Client: The target is an MmcQ/YjbR family DNA-binding protein from Bacteroidota: MDTDTMRDFCLSLKQTTEDIKWDHLCFCVGAKMYIITGFEDNSPTSFKVPEEDFDALTSREGIVQAAHFAKRQWVTVMQRNKLKPKEWEHYINQSYEMVKQKLTKKLRGELGL

My starting minibinder is: MLSAERVKEIFREEVGPKLREKFNASEEEIEGGAEFAKLMLKEAGGDVKRFVEELLAFVEMADPDDPEQKYAMLYLAKAVLRLNQ

Here is the predicted structure of the unmutated complex.
Amino acid sequence: MDTDTMRDFCLSLKQTTEDIKWDHLCFCVGAKMYIITGFEDNSPTSFKVPEEDFDALTSREGIVQAAHFAKRQWVTVMQRNKLKPKEWEHYINQSYEMVKQKLTKKLRGELGL
Amino acid sequence: MLSAERVKEIFREEVGPKLREKFNASEEEIEGGAEFAKLMLKEAGGDVKRFVEELLAFVEMADPDDPEQKYAMLYLAKAVLRLNQ
Repeated sequence: MDTDTMRDFCLSLKQTTEDIKWDHLCFCVGAKMYIITGFEDNSPTSFKVPEEDFDALTSREGIVQAAHFAKRQWVTVMQRNKLKPKEWEHYINQSYEMVKQKLTKKLRGELGL
Repeated sequence: MLSAERVKEIFREEVGPKLREKFNASEEEIEGGAEFAKLMLKEAGGDVKRFVEELLAFVEMADPDDPEQKYAMLYLAKAVLRLNQ
């Protein structure tokens, strides 16, 4: 999934905002990050995963614990071609939903989530 | 001005012992935290106030579900402010 396609998919998710931080492209909901990626098409990309997916994902070549993120909660896919396009759509949406569900009830109400 | 070497030293000496005591953090984890502090300092251009702001931004944006990481970032911000008054 190239950067433009990933960006378009993330921005299609309700209330997603885009930010540039730490020389990376960050997509957030309610000011909370759910995916962070480099600018190049095959850049390392990190997202939040449920506990039950962590071991399965990190057993795959090129997928590791995300450096500097919570242990067993975030993975980095070192090259975007390590996941198929449907897998990207699944994991991006899952990370978005996990982060969205952790927002306060007040904030979700304010954002129409 | 806060240097890369100084911020890593602050993390190791001020934050590291607390992480070992409170969270049983390994030496590898503490050194990883020191390297992360250096990364955040690069974003801030060595400015103490901006460095603290970047730490707080990361805590806010990255998700506070890791109490160890949240503690490390917040305590580092406090230590840097105290030691660079």

How does it sit?

Consultant: All structures and outcomes here are computed from modelled interfaces, not measured. Binder Met40, Phe58 and Met61 gather around target Trp22, while Phe36 and Phe58 meet target His68 and Phe69. Met61 also pairs backbones with target Met33, and acidic side chains reach several target lysines. This design is our first reference, the best so far, on which each variant is built.

Client: Is Met40→Leu, Glu43→Arg and Gln69→Tyr an upgrade or a downgrade?

Consultant: A predicted downgrade, with no reliable placement on the target. Met40 and Glu43 flank target Trp22, and Gln69 hydrogen-bonds to the backbone of target His68 and Ala70. Any of the mutations could be responsible.

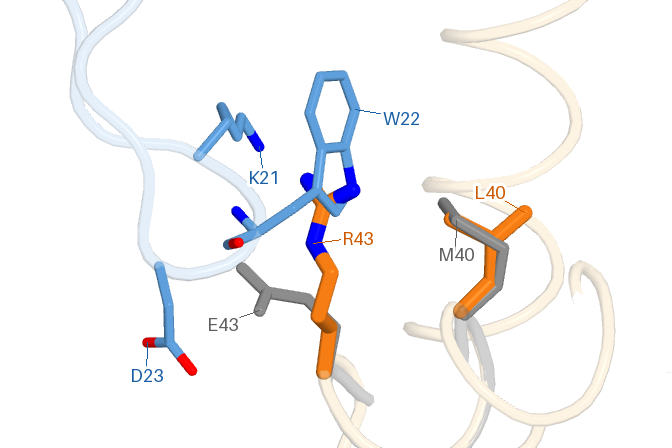
Glu43→Arg and Met40→Leu, overlaid on the earlier pose near target Lys21, Trp22 and Asp23, with old side chains gray, new ones orange and target residues blue. The close-ups each come from a single predicted structure, whose polar contacts are dashed; some don't hold up in repeat predictions, and the text doesn't count them.

Client: Does Glu60→Met with Met61→Ala weaken binding?

Consultant: Yes, it is predicted to, and the pose becomes uncertain. Methionine cannot keep Glu60's salt bridge to target Lys32, and alanine probably lacks Met61's reach toward target Lys21 and Trp22.

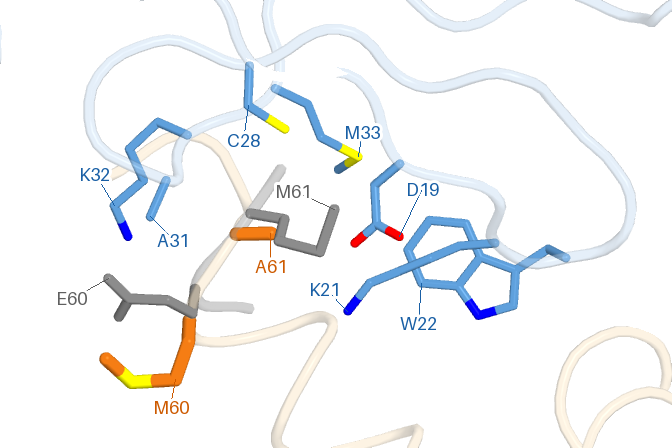
Met61→Ala and Glu60→Met near target Lys21, Trp22, Lys32 and Met33.

Client: True or false: Phe58→Leu with Asp66→Glu strengthens binding.

Consultant: False; modelled binding weakens, without a trustworthy pose. Leucine may poorly replace the ring lying against target Trp22 and Phe69, or glutamate may be too long beside target Ala70.

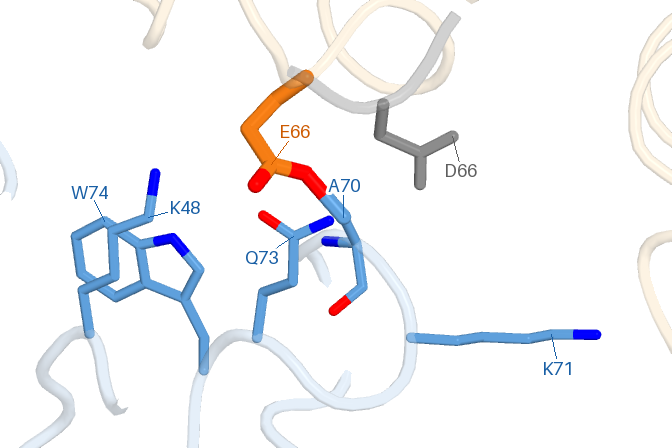
Asp66→Glu near target Ala70 and Lys71.

Client: Upgrade or downgrade: Gly32→Lys with Asp63→Glu?

Consultant: A computed downgrade, with no dependable pose. Binder Gly32 grazes target His68, perhaps leaving little room for lysine. Glutamate keeps the charge Asp63 offers target Lys48, but extends it farther.

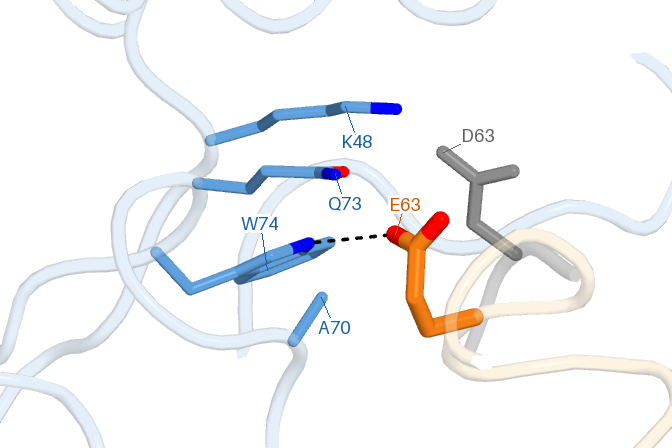
Asp63→Glu near target Lys48 and Trp74.

Client: Does Met40→Ala with Ala62→Ser weaken binding?

Consultant: No, the prediction is stronger binding, making this the reference. Ser62 rests against target Phe69, which alanine only brushed. Ala40 largely withdraws from target Trp22 while binder Phe36 gains contact there, suggesting the smaller residue makes room. Binder Phe23 and Lys42 also engage target Lys71 and Asp23, respectively.

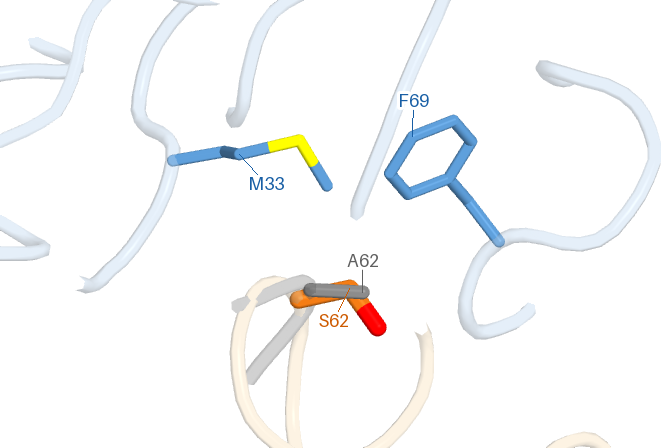
Ala62→Ser near target Met33 and Phe69.

Client: True or false: Phe23→Lys with Phe36→Ile strengthens binding.

Consultant: False; predicted binding is far weaker, and the placement unreliable. Isoleucine removes the ring spanning target Trp22 and His68. Position 23, whose backbone hydrogen-bonds to target Lys71, now brings a positive charge, which may also hurt.

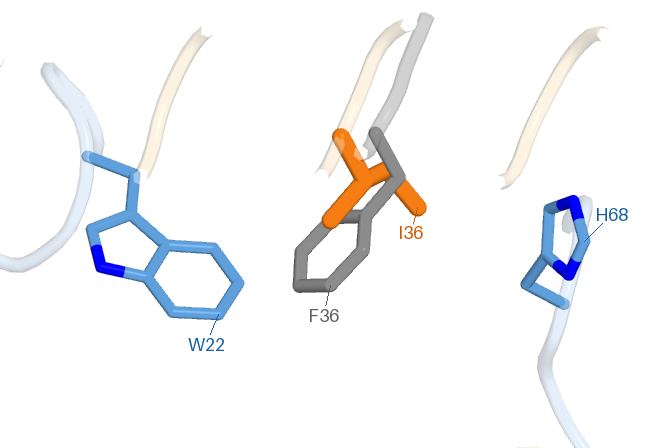
Phe36→Ile near target Trp22 and His68.

Client: Is Glu60→Asn with Asp63→Gly an upgrade?

Consultant: A downgrade in the model. Asn60 keeps the backbone hydrogen bond to target Lys32 but loses the salt bridge. Asp63 has only marginal contacts, yet glycine may loosen its loop; neighboring Ser62 leaves target Phe69.

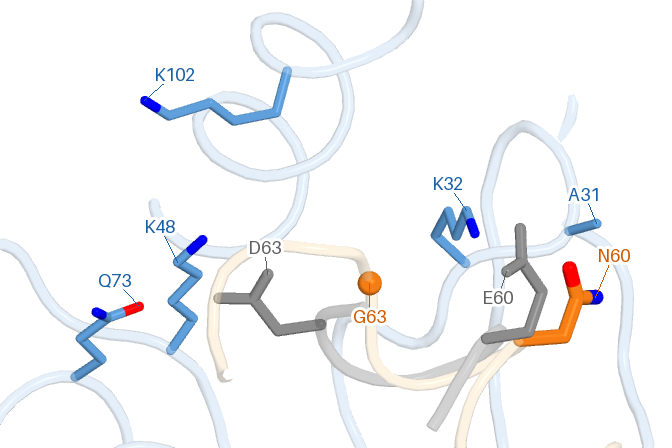
Asp63→Gly and Glu60→Asn near target Lys32 and Lys48.

Client: Does Ala57→Glu with Glu68→Met weaken binding?

Consultant: Yes, that is the prediction. Where alanine skimmed target Trp22, Glu57 gains a salt bridge to target Lys21. However, Met68 gives up Glu68's bridge to target Lys71, and binder Phe23 loses its hydrogen bond there. Those losses may outweigh the gain.

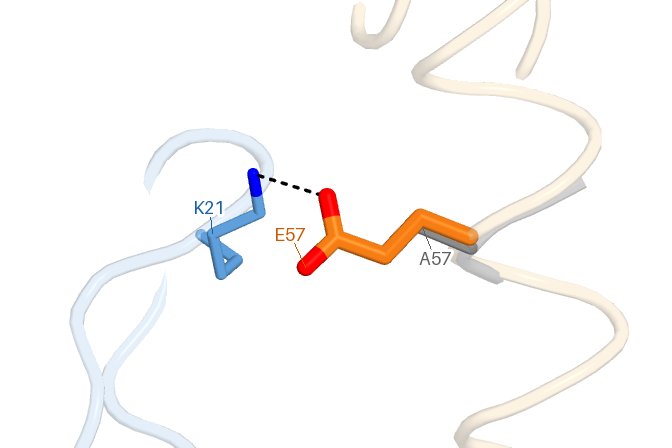
Ala57→Glu near target Lys21.

Client: True or false: Phe36→Tyr, Glu43→Asp and Ser62→Asp strengthen binding.

Consultant: False; computed binding drops sharply, and no pose is convincing. Aspartate may be too short for Glu43's links to target Lys21 and Trp22. Asp62 would put charge against target Phe69, and Tyr36 adds a hydroxyl amid aromatic packing.

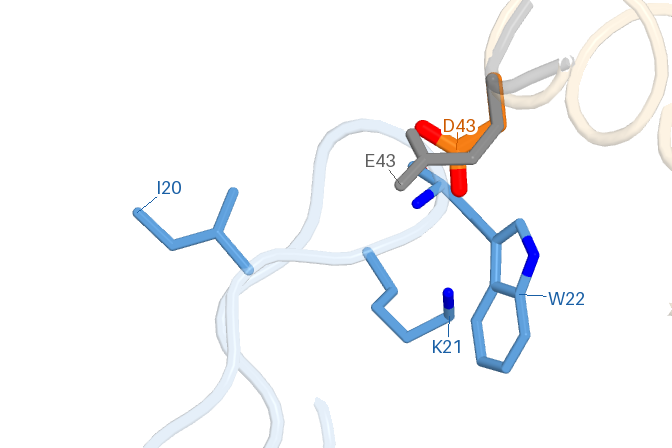
Glu43→Asp, overlaid on the earlier pose near target Lys21 and Trp22.

Client: Upgrade or downgrade: Leu39→Glu, Glu43→Tyr and Glu60→Gln?

Consultant: Neither; a predicted sideways move, so the reference stays. Position 39 remains peripheral. Tyr43 lies against target Trp22 and Asp23, while the bridges to target Lys21 and Lys32 disappear. New hydrogen bonds to target Gln73 and Ala70 may compensate.

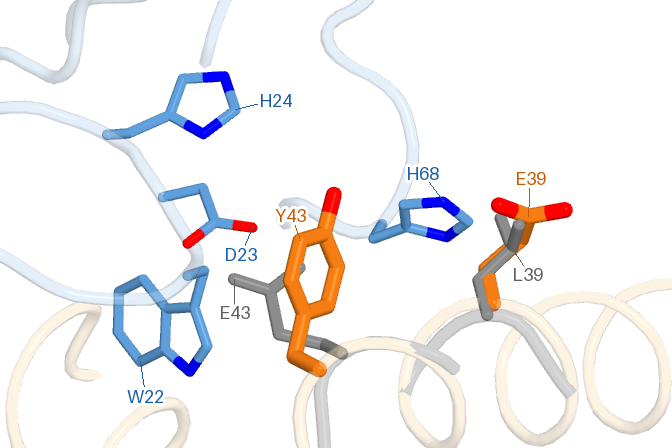
Glu43→Tyr and Leu39→Glu near target Trp22, Asp23 and His68, with the old binder overlaid on the new pose.

Client: Does Phe36→Tyr with Glu60→Asp weaken binding?

Consultant: Yes, in the model. Tyr36 still meets target Trp22 and His68, but shorter Asp60 loses the bridge to target Lys32. Binder Phe58 also slips from target His68 and Phe69, possibly the greater cost.

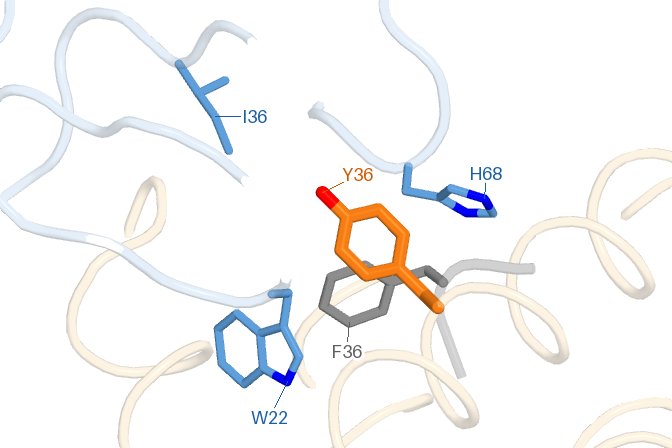
Phe36→Tyr near target Trp22 and His68.

Client: True or false: Gly32→Arg with Glu54→Tyr strengthens binding.

Consultant: False; expect much weaker binding, with no credible pose. Binder Gly32 is close enough for a backbone hydrogen bond to target His68, so arginine, like lysine, may crowd it. Tyrosine also removes the carboxylate with which Glu54 engages target Lys21 and Trp22.

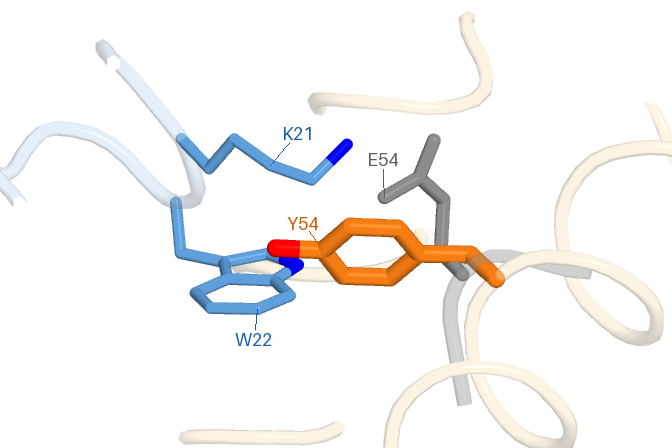
Glu54→Tyr, overlaid on the earlier pose near target Lys21 and Trp22.

Client: Is Ser62→Ala with Lys70→Gly an upgrade or a downgrade?

Consultant: A predicted downgrade. Restoring alanine loses the contact with target Phe69, consistent with serine helping. Binder position 70 stays clear of the target, but glycine could destabilize helix 4, so the cause is unresolved.

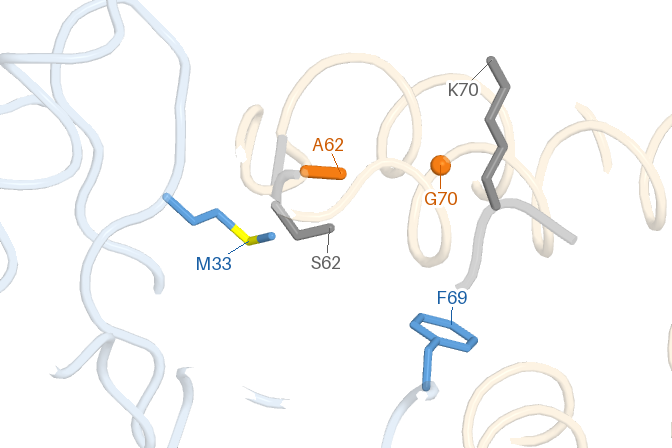
Ser62→Ala and Lys70→Gly, with target Met33 and Phe69.

Client: Does Asp63→Ser with Glu68→Gln weaken binding?

Consultant: Yes, computed binding falls. Gln68 replaces the salt bridge to target Lys71 with a hydrogen bond, and Ser63 only grazes target Lys32. Removing negative charge from this lysine-rich surface is a plausible cause.

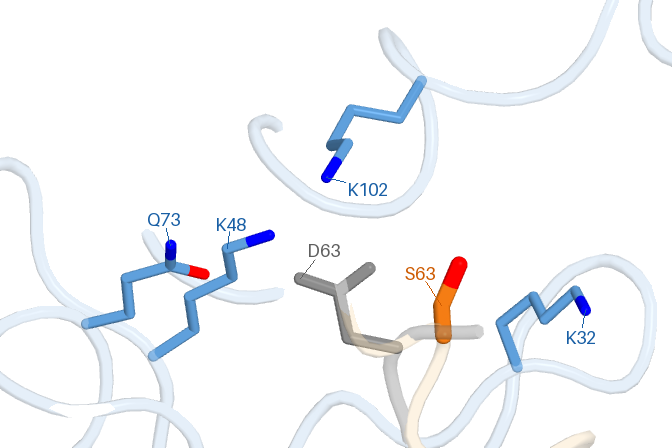
Asp63→Ser near target Lys32 and Lys48.

Client: True or false: Glu27→Asp, Val52→Ile and Ala57→Lys strengthen binding.

Consultant: True; predicted binding improves greatly, and this becomes the reference. Unlike alanine, Lys57 lies along target Lys21 and Trp22. Its hydrocarbon stem may repay both the nearby like charge and binder Glu54's lost bridge to target Lys21. Asp27 and Ile52 make no lasting target contact but could contribute through the fold.

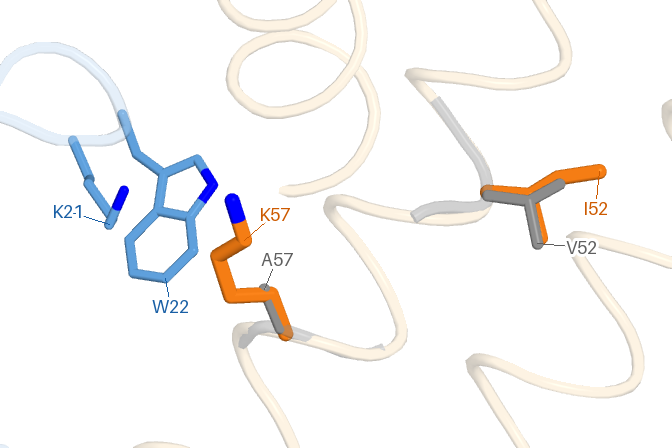
Ala57→Lys and Val52→Ile, with target Lys21 and Trp22.

Client: Upgrade or downgrade: Leu56→Lys with Tyr75→Val?

Consultant: A predicted upgrade, and the new reference. Neither position steadily contacts the target before or after, and binder Glu60 loses its bridge to target Lys32, so the contacts do not explain the gain.

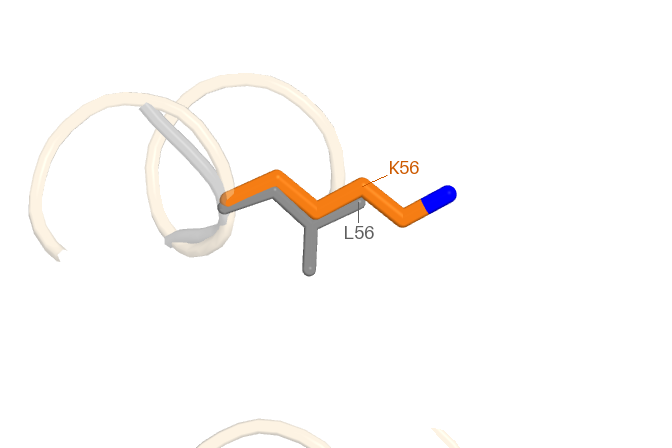
Leu56→Lys, with no target residue close enough to show.

Client: Which design is best overall?

Consultant: That last variant, predicted to bind far better than the start, with a confidently modelled interface. It carries Glu27→Asp, Met40→Ala, Val52→Ile, Leu56→Lys, Ala57→Lys, Ala62→Ser and Tyr75→Val: MLSAERVKEIFREEVGPKLREKFNASDEEIEGGAEFAKLALKEAGGDVKRFIEELKKFVEMSDPDDPEQKYAMLVLAKAVLRLNQ

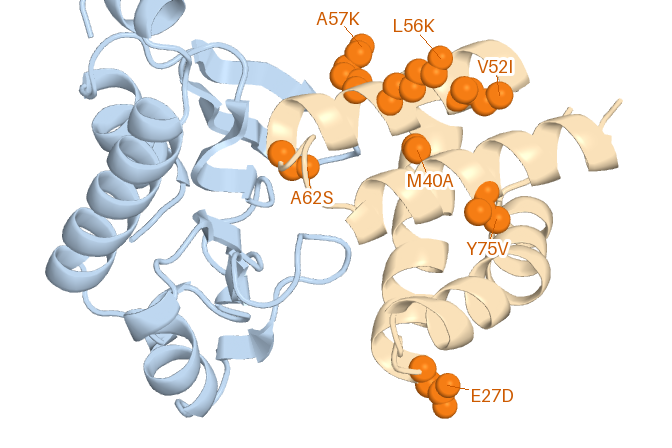
The final complex, with the target pale blue, the binder pale orange and side chains differing from the start as orange spheres.

Client: What does this target want from a binder?

Consultant: The predictions favor covering target Trp22, Met33, His68 and Phe69, using phenylalanines at binder positions 36 and 58, methionine at 61 and lysine's long stem at 57. Small residues suit the binder nearby: Gly32, Ala40 and Ser62.

Around that core, they favor binder Glu29 and Glu68 for target Lys71, Asp63 for target Lys48, Lys42 for target Asp23, and Glu43 and Glu54 for hydrogen bonds to target Trp22. Binder Glu60, Met61 and Gln69 supply hydrogen bonds involving backbone.

They argue against bulk at binder position 32, losing the rings at 36 or 58, and neutralizing 63 or 68. Salt bridges alone are a poor guide, since some vanish as predicted binding improves. Every variant combines mutations, so each single-position preference remains an inference.